# Minibinder design against a PilZ domain-containing protein

The target is a PilZ domain-containing protein from Thiotrichaceae.

Target sequence: MENEYPPRPPRKELLFYLNILDEKTHEPLGHLVNLSNEGMMIIITDKLSAFQKGQVKNVSLQLPDFDEFTKKFINLQVEIRWMKPDINPTLYRIGCYFVEINSDDLPIIKQVQDVLGF

Starting binder sequence: HEIIEKIYRQLPDENKELFLEYMEEHEDELEELFERYYREGLSERQLAREIVERFRKFVEEYLKQQQ

Co-folded model of the target and the binder:
Amino acid sequence: MENEYPPRPPRKELLFYLNILDEKTHEPLGHLVNLSNEGMMIIITDKLSAFQKGQVKNVSLQLPDFDEFTKKFINLQVEIRWMKPDINPTLYRIGCYFVEINSDDLPIIKQVQDVLGF
Amino acid sequence: HEIIEKIYRQLPDENKELFLEYMEEHEDELEELFERYYREGLSERQLAREIVERFRKFVEEYLKQQQ
Repeated sequence: MENEYPPRPPRKELLFYLNILDEKTHEPLGHLVNLSNEGMMIIITDKLSAFQKGQVKNVSLQLPDFDEFTKKFINLQVEIRWMKPDINPTLYRIGCYFVEINSDDLPIIKQVQDVLGF
Repeated sequence: HEIIEKIYRQLPDENKELFLEYMEEHEDELEELFERYYREGLSERQLAREIVERFRKFVEEYLKQQQ
């Protein structure tokens, strides 16, 4: 049996591979696609049933591996605001807002935006 | 250069081959960028931002050609 394996084309929105994990279980949830001071957009491949509009989730955002980032992850609490299919039909986009931003995390979020050009 | 390997390692697998093409096509420009940044003492993050931004534009042009 030969599975068709469609190649994933390069994407300008997913240049860096930054994981989003469940904070408690550390299970991979998806990957960062966009980041602002107010929230983020992630892309997922798993069951959409893990996400519901209005849900509050505690997640860990992987930080880029450069010298200025002394932490590997930061923990964020987000509210799921919308869920849409991606142009790739095997993927979904999740848009979420930060419930609150720890004042210590805001400079880090800005540094990530700076490096990735968000 | 160490920053190039850090960027490469953090790219999704599907972007890695295109990044190698980018590096080959822009070798002279990247060497000039590194000399300038080392001379001016710029941070690793500032250098990474510049390379990532240039690579993003390269990907955009690549995707236009696929249309």

All structures and binding effects described here, however plausible, are computed rather than measured.

## Design 1: N15L and Q46K

Binder Asn15, in helix 2, rests against target Pro10 and hydrogen-bonds to the backbone of target Leu14. Binder Gln46, in helix 3, has no lasting contact. Substituting both weakens predicted binding, and the variant cannot be placed reliably. Leucine's side chain cannot hydrogen-bond, which may matter here.

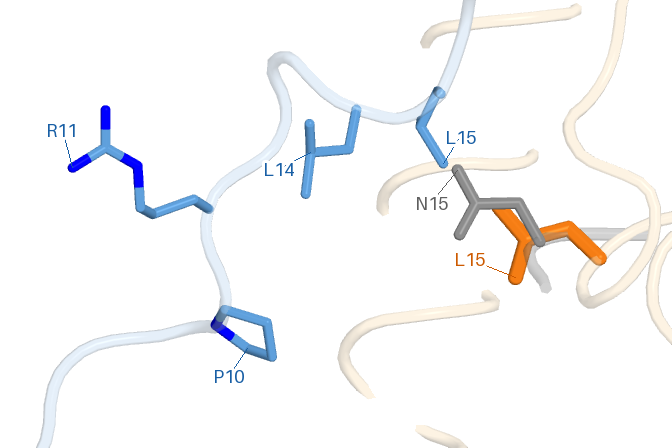
N15L near target Pro10, Leu14 and Leu15, with the old side chain gray, the new one orange and target residues blue. Each close-up shows one of several predicted models, with close polar atoms joined by dashes; the text counts only contacts that most of the models share.

## Design 2: N15L

The same Asn15 substitution is made alone. The modelled interaction suffers badly, again with no dependable pose. In this arrangement, the asparagine's bond to the target backbone seems worth more than added hydrophobic surface.

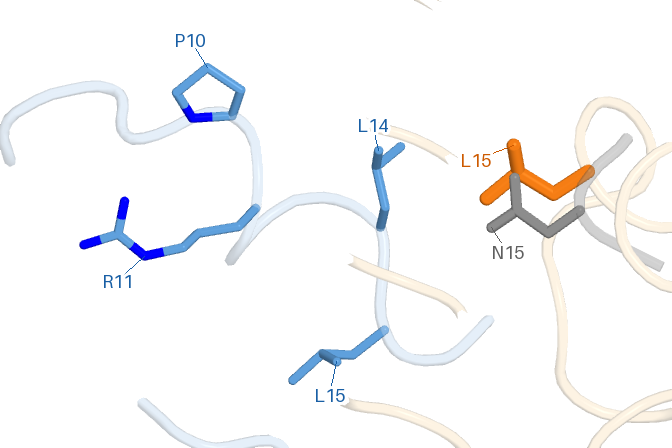
N15L beside target Pro10, Arg11, Leu14 and Leu15.

## Design 3: I3Y and R49H

Binder Ile3, in helix 1, touches target Phe66. Binder Arg49, in helix 3, lies against target Val115 and holds target Asp114 through a salt bridge and a backbone hydrogen bond. The variant's predicted engagement fades sharply, leaving its position uncertain. Histidine lacks arginine's reach and reliable charge, though the bulkier tyrosine could also be responsible.

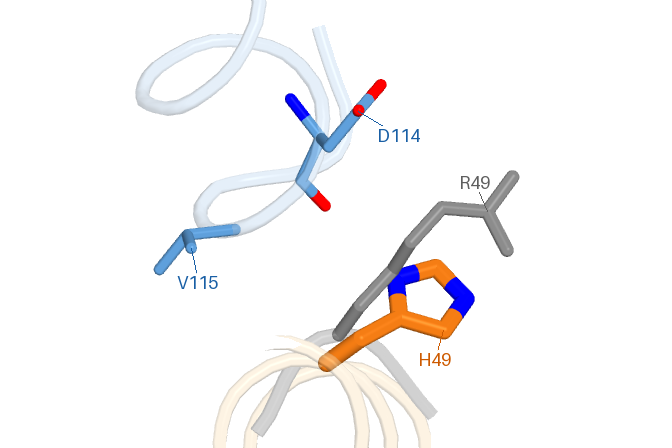
R49H with target Asp114 and Val115.

## Design 4: E14P and R45K

Binder Glu14, in helix 2, pairs with target Arg8 and touches target Pro9. Binder Arg45, in helix 3, bridges to target Asp114 and lies against target Glu68, Phe69, Gln111 and Val115. With both substitutions, predicted binding suffers and no clear pose emerges. Proline gives up a charge pair and lysine offers less flat packing surface, but their effects cannot be separated.

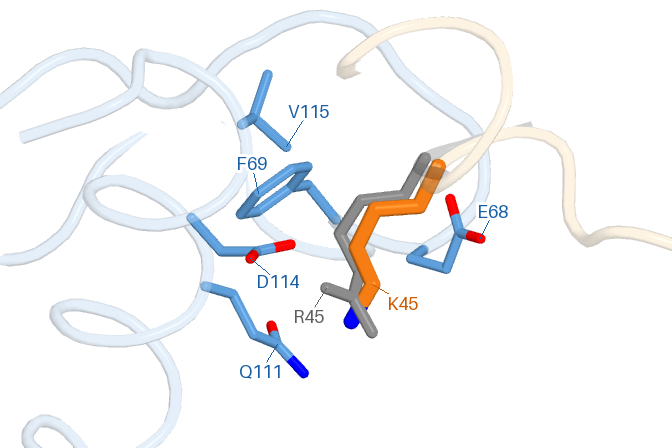
R45K near target Glu68, Phe69, Asp114 and Val115, with the variant laid onto the earlier pose.

## Design 5: E14R and R56E

Binder Glu14 pairs with target Arg8, while binder Arg56, in helix 3, touches target Leu15 and hydrogen-bonds to the backbones of target Lys12 and Leu116. Reversing both charges weakens computed binding, and the placement is unreliable. Arginine may repel target Arg8, and glutamate cannot donate hydrogen bonds to backbone carbonyls.

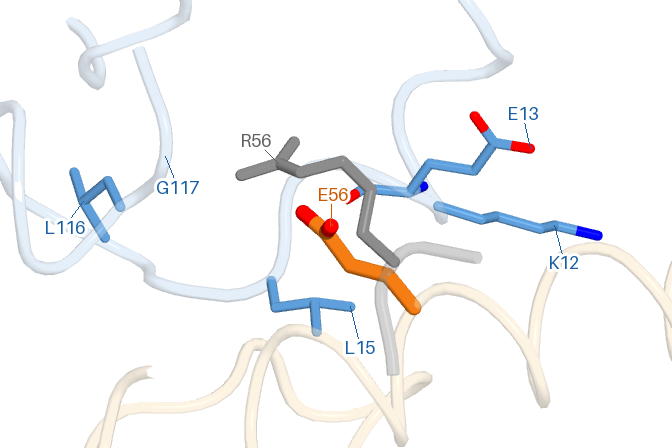
R56E among target Lys12, Leu15, Leu116 and Gly117.

## Design 6: R9W and P12V

Binder Arg9, in helix 1, forms a salt bridge with target Asp65. Binder Pro12, in the following loop, sits against target Leu14 through Tyr17. The predicted interaction suffers greatly, and the model finds no convincing pose. Either the lost charge pair or a reshaped loop could account for this.

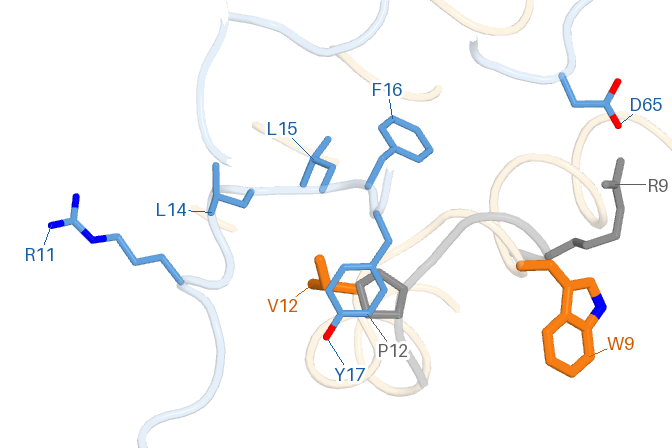
P12V and R9W with target Leu14 through Tyr17 and Asp65.

## Design 7: R45K and E60K

Binder Arg45 bridges to target Asp114, and binder Glu60, in helix 3, to target Lys12. With lysine at both positions, predicted engagement intensifies greatly, and this becomes the working design.

The binder shifts on the target. Its Lys45 now pairs with target Asp65, its Lys60 rests on target Phe118, and its Asn15 bonds to the backbone of target Leu15. Target Phe66 loses binder Ile3, Lys6 and Ile7 but gains binder Arg49, which also reaches target Glu68. Giving up the pairing with target Lys12 may encourage the move, though neither substitution is tested alone.

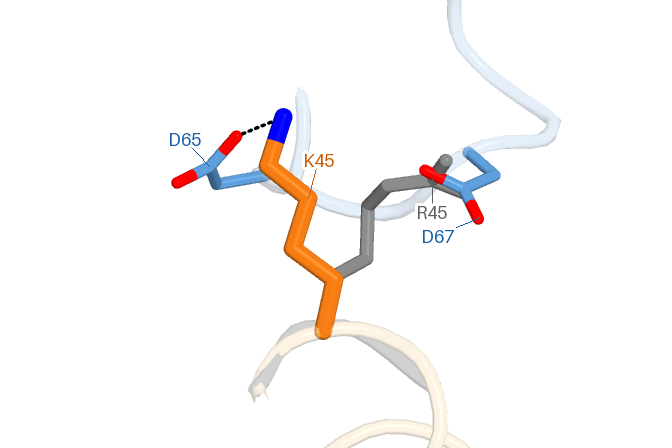
R45K near target Asp65 and Asp67, with the old binder laid onto the new pose.

## Design 8: Q10S and F55Y

Binder Gln10, in helix 1, touches target Phe16 and shares a backbone hydrogen bond with target Tyr17. Binder Phe55, in helix 3, meets target Leu15. With these substitutions, predicted binding suffers heavily and the pose becomes uncertain. Serine may cover too little of the target's ring, or tyrosine's hydroxyl may suit its nonpolar surroundings poorly.

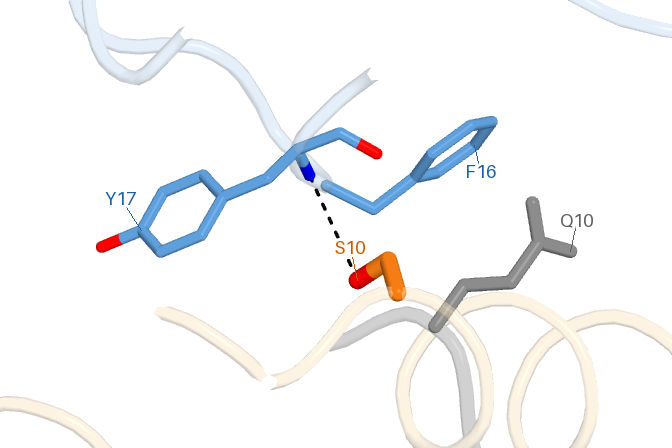
Q10S beside target Phe16 and Tyr17.

## Design 9: Q46K

Binder Gln46 only grazes target Asp67. Q46K leaves predicted binding essentially unchanged and is not kept. The new lysine forms a salt bridge with target Asp67, and binder Lys45 draws closer to the same loop. These contacts may add little because water competes for exposed charges.

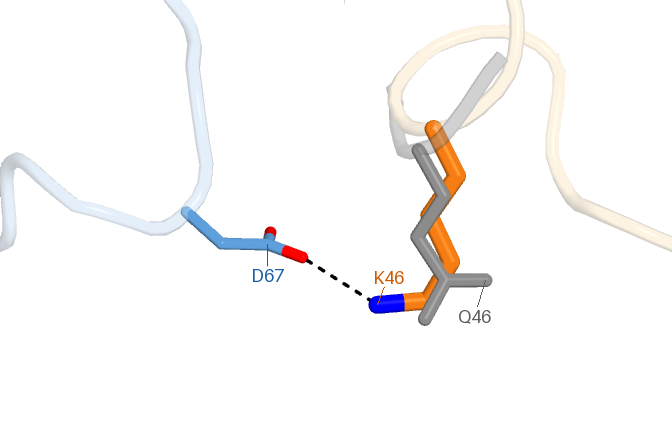
Q46K with target Asp67.

## Design 10: R56N

Binder Arg56 now lies against target Leu15, Leu116 and Gly117, hydrogen-bonding to the glycine's backbone. The modelled interaction with the R56N variant suffers severely, and no trustworthy pose remains. Asparagine is probably too short to provide both the packing and the hydrogen bond.

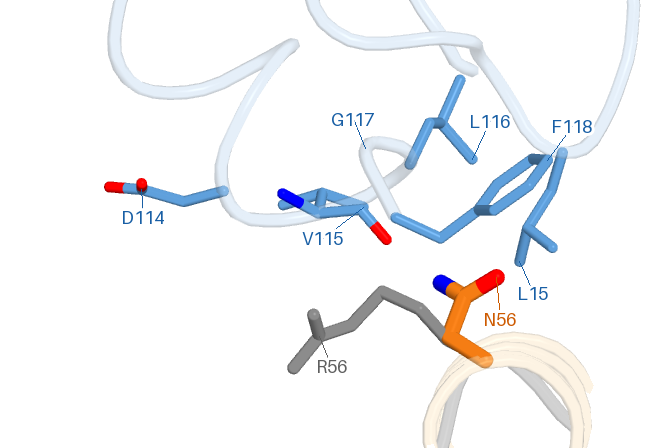
R56N near target Leu15 and Leu116 through Phe118, with the variant laid onto the earlier pose.

## Design 11: L11R and K45E

Binder Leu11, in the loop after helix 1, contacts target Phe16, and binder Lys45 pairs with target Asp65. The variant's predicted engagement fades steeply, and it cannot be placed with confidence. Charge at a hydrophobic contact and a glutamate facing an acidic loop are both plausible causes.

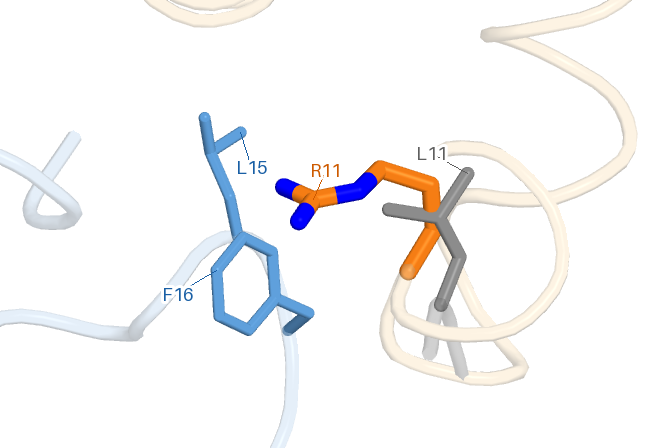
L11R near target Leu15 and Phe16, with the variant laid onto the earlier pose.

## Design 12: L11T

Only binder Leu11, the neighbor of target Phe16, is substituted. With threonine there, computed binding suffers. The new residue just brushes target Leu15 and Phe16, and binder Asn15 loses its bond to the target backbone. A smaller, more polar side chain apparently fills this space less well.

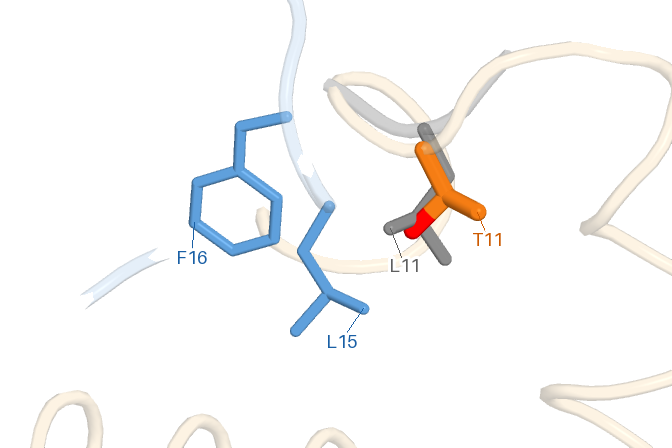
L11T beside target Leu15 and Phe16.

## Design 13: Q46K and R49F

Binder Gln46 skims target Asp67. Binder Arg49 lies across target Phe66 and Val115 and bridges to target Glu68. The pair of substitutions greatly weakens predicted binding, with no reliable pose. Since Q46K alone is neutral, R49F is the likelier cause: a rigid ring cannot supply arginine's flexible reach or its charge.

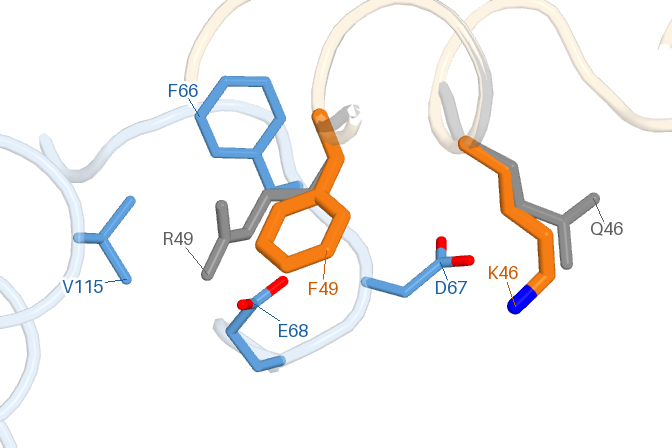
R49F and Q46K near target Phe66 through Glu68 and Val115, with the variant laid onto the earlier pose.

## Design 14: N15L

In the working design, binder Asn15 hydrogen-bonds to the backbone of target Leu15. The predicted interaction benefits from N15L, and the variant becomes the working design.

The new leucine nestles against target Leu15 and Phe118. Binder Pro12 gains contact with target Leu15, while binder Val59 loses it. The same substitution is damaging in Design 2, so the shifted pose has probably brought this position into a hydrophobic setting that repays the lost hydrogen bond.

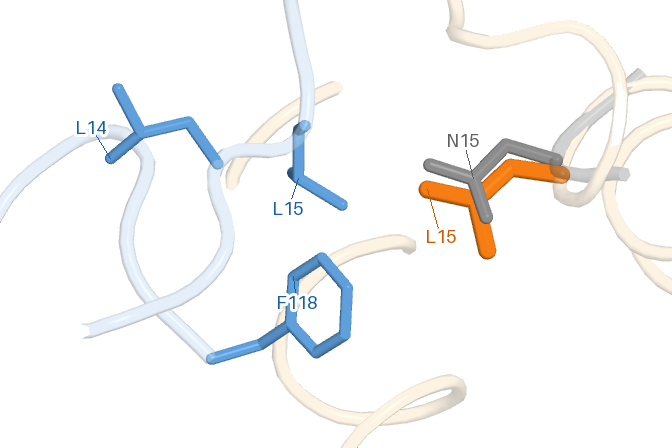
N15L with target Leu14, Leu15 and Phe118.

## Design 15: P12R and E14P

Binder Pro12 touches target Leu15 and Tyr17, and binder Glu14 has only a faint contact with that tyrosine. The variant's predicted engagement intensifies, and both substitutions enter the working design.

Binder Arg12 stretches along target Leu15, Phe16, Tyr17 and Val33, bridges to target Glu13 and hydrogen-bonds to the backbone of target Val33. Its own backbone also bonds to that of target Leu15, using an amide hydrogen that proline lacks. Binder Asp13 gains a backbone hydrogen bond to target Tyr17, and binder Leu11 reaches target Leu15. Binder Pro14 makes no lasting contact but may steady the start of helix 2, so the gain belongs to the pair.

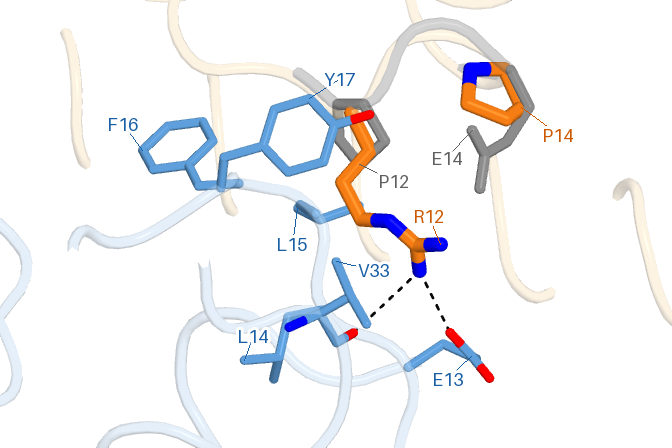
P12R and E14P with target Glu13 through Tyr17 and Val33.

## Design 16: R12Y and K45R

Binder Arg12 spans target Glu13, Leu15 through Tyr17, and Val33, while binder Lys45 lies along target Asp65 through Asp67. With both substituted, predicted binding suffers greatly.

Binder Tyr12 keeps the backbone bond to target Leu15 and touches target Tyr17, but loses the links to target Glu13 and Val33. Binder Arg45 turns to target Glu68. Binder Asp13 also loses its bond to target Tyr17, and binder Arg56 leaves target Leu116 and Gly117. The thinner network around the binder's loop may explain much of the decline.

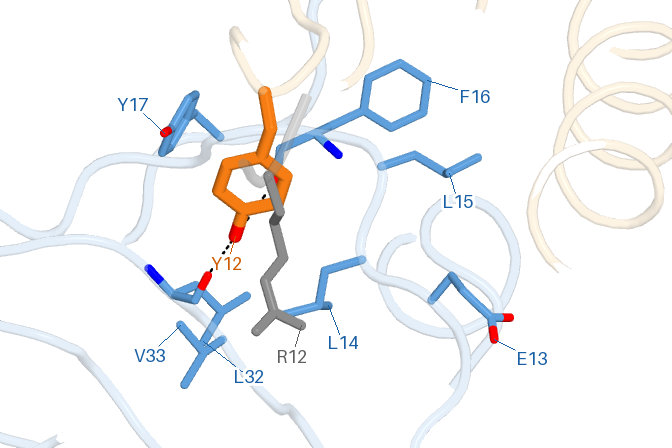
R12Y among target Glu13, Leu15, Tyr17 and Val33.

## Design 17: L11P and Q46D

Binder Leu11 contacts target Leu15 and Phe16, and binder Gln46 sits at the edge of target Asp67. These substitutions sharply weaken modelled binding.

Binder Pro11 only grazes target Tyr17, binder Arg12 loses its hold on target Leu15, and binder Gln10 trades target Phe16 for a hydrogen bond to target His31. Proline probably distorts the loop, while binder Asp46 places a like charge beside target Asp67.

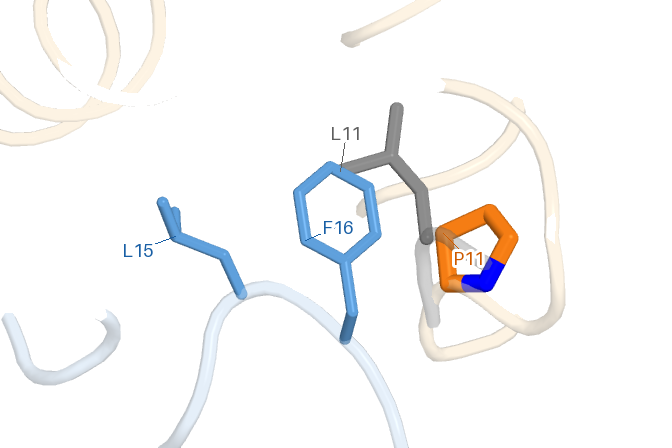
L11P near target Leu15 and Phe16.

## Design 18: E5R and Q65E

Binder Glu5, in helix 1, and Gln65, in helix 3, have no persistent target contacts. The predicted interaction is about the same after both substitutions, which are not kept. The new side chains also stay clear of the target, which probably explains the tolerance.

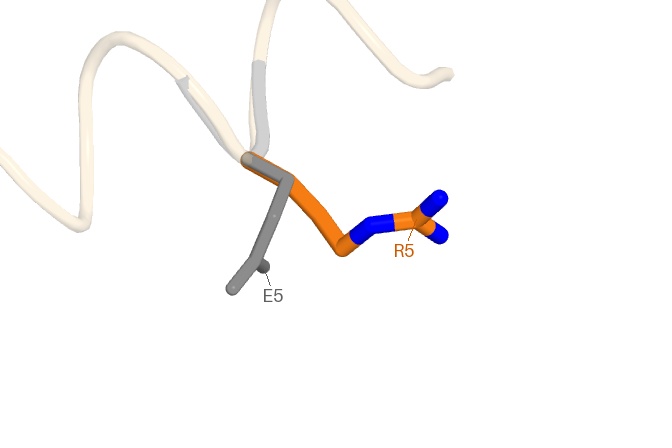
E5R, with no target residue close enough to be drawn.

## Design 19: K45A

Binder Lys45 lies along target Asp65, Phe66 and Asp67 and forms a salt bridge with Asp65. The K45A variant's predicted engagement remains roughly steady, and the working design stays as it is. Alanine makes only glancing contact with those residues, so the lysine appears to contribute less than its contacts suggest.

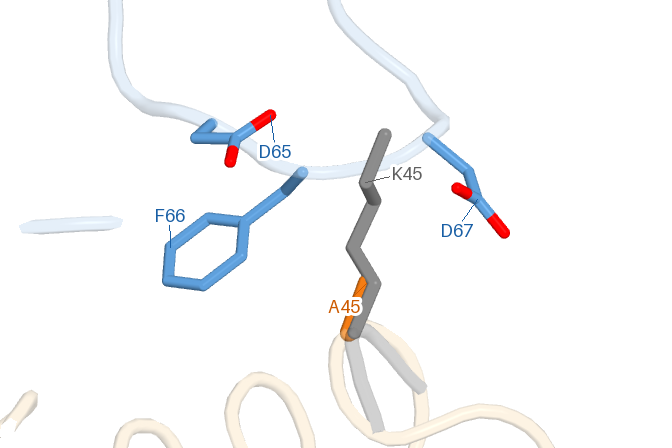
K45A with target Asp65, Phe66 and Asp67.

## What the predictions favor

Design 15 is the best overall, carrying P12R, E14P, N15L, R45K and E60K. Its interface is modelled with confidence, and its predicted binding is far better than the starting binder's.

Final binder sequence: HEIIEKIYRQLRDPLKELFLEYMEEHEDELEELFERYYREGLSEKQLAREIVERFRKFVKEYLKQQQ

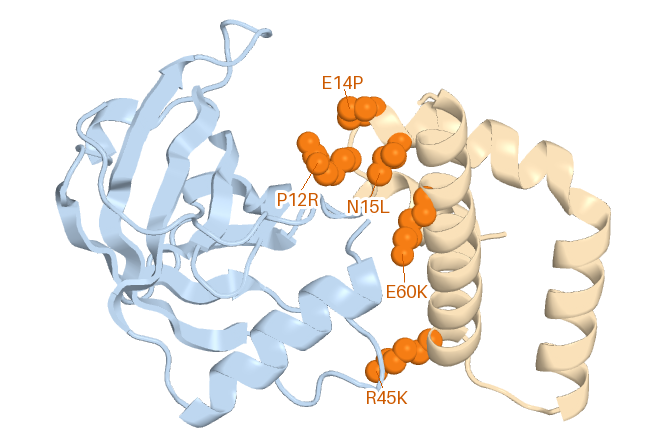
The final complex, with the target pale blue, the binder pale orange and side chains that differ from the start as orange spheres.

The predictions favor nonpolar cover for target Leu15, Phe16 and Phe118. Binder Leu11 and Leu15 have the most direct support, and binder Ile7, Val52, Phe55, Val59, Lys60 and Leu63 complete the surface. Leucine at binder position 15 helps only after the shift in pose.

Around that patch, the models favor backbone hydrogen bonds from binder residues 10, 12 and 13 to target Leu15 and Tyr17, together with long, positive side chains. Binder Arg12 reaches target Glu13 and Val33, binder Arg49 spans target Phe66 and Glu68, and binder Arg56 holds target Leu116 and Gly117.

The predictions argue against a small or polar residue at binder position 11, a short one at 56, and probably an aromatic ring at 12 or 49. Acidic residues at 45 or 46 also look risky, though they appear only alongside other substitutions. Salt bridges from those two positions to target Asp65 and Asp67 seem optional, and binder positions 5 and 65 tolerate the charge changes tried.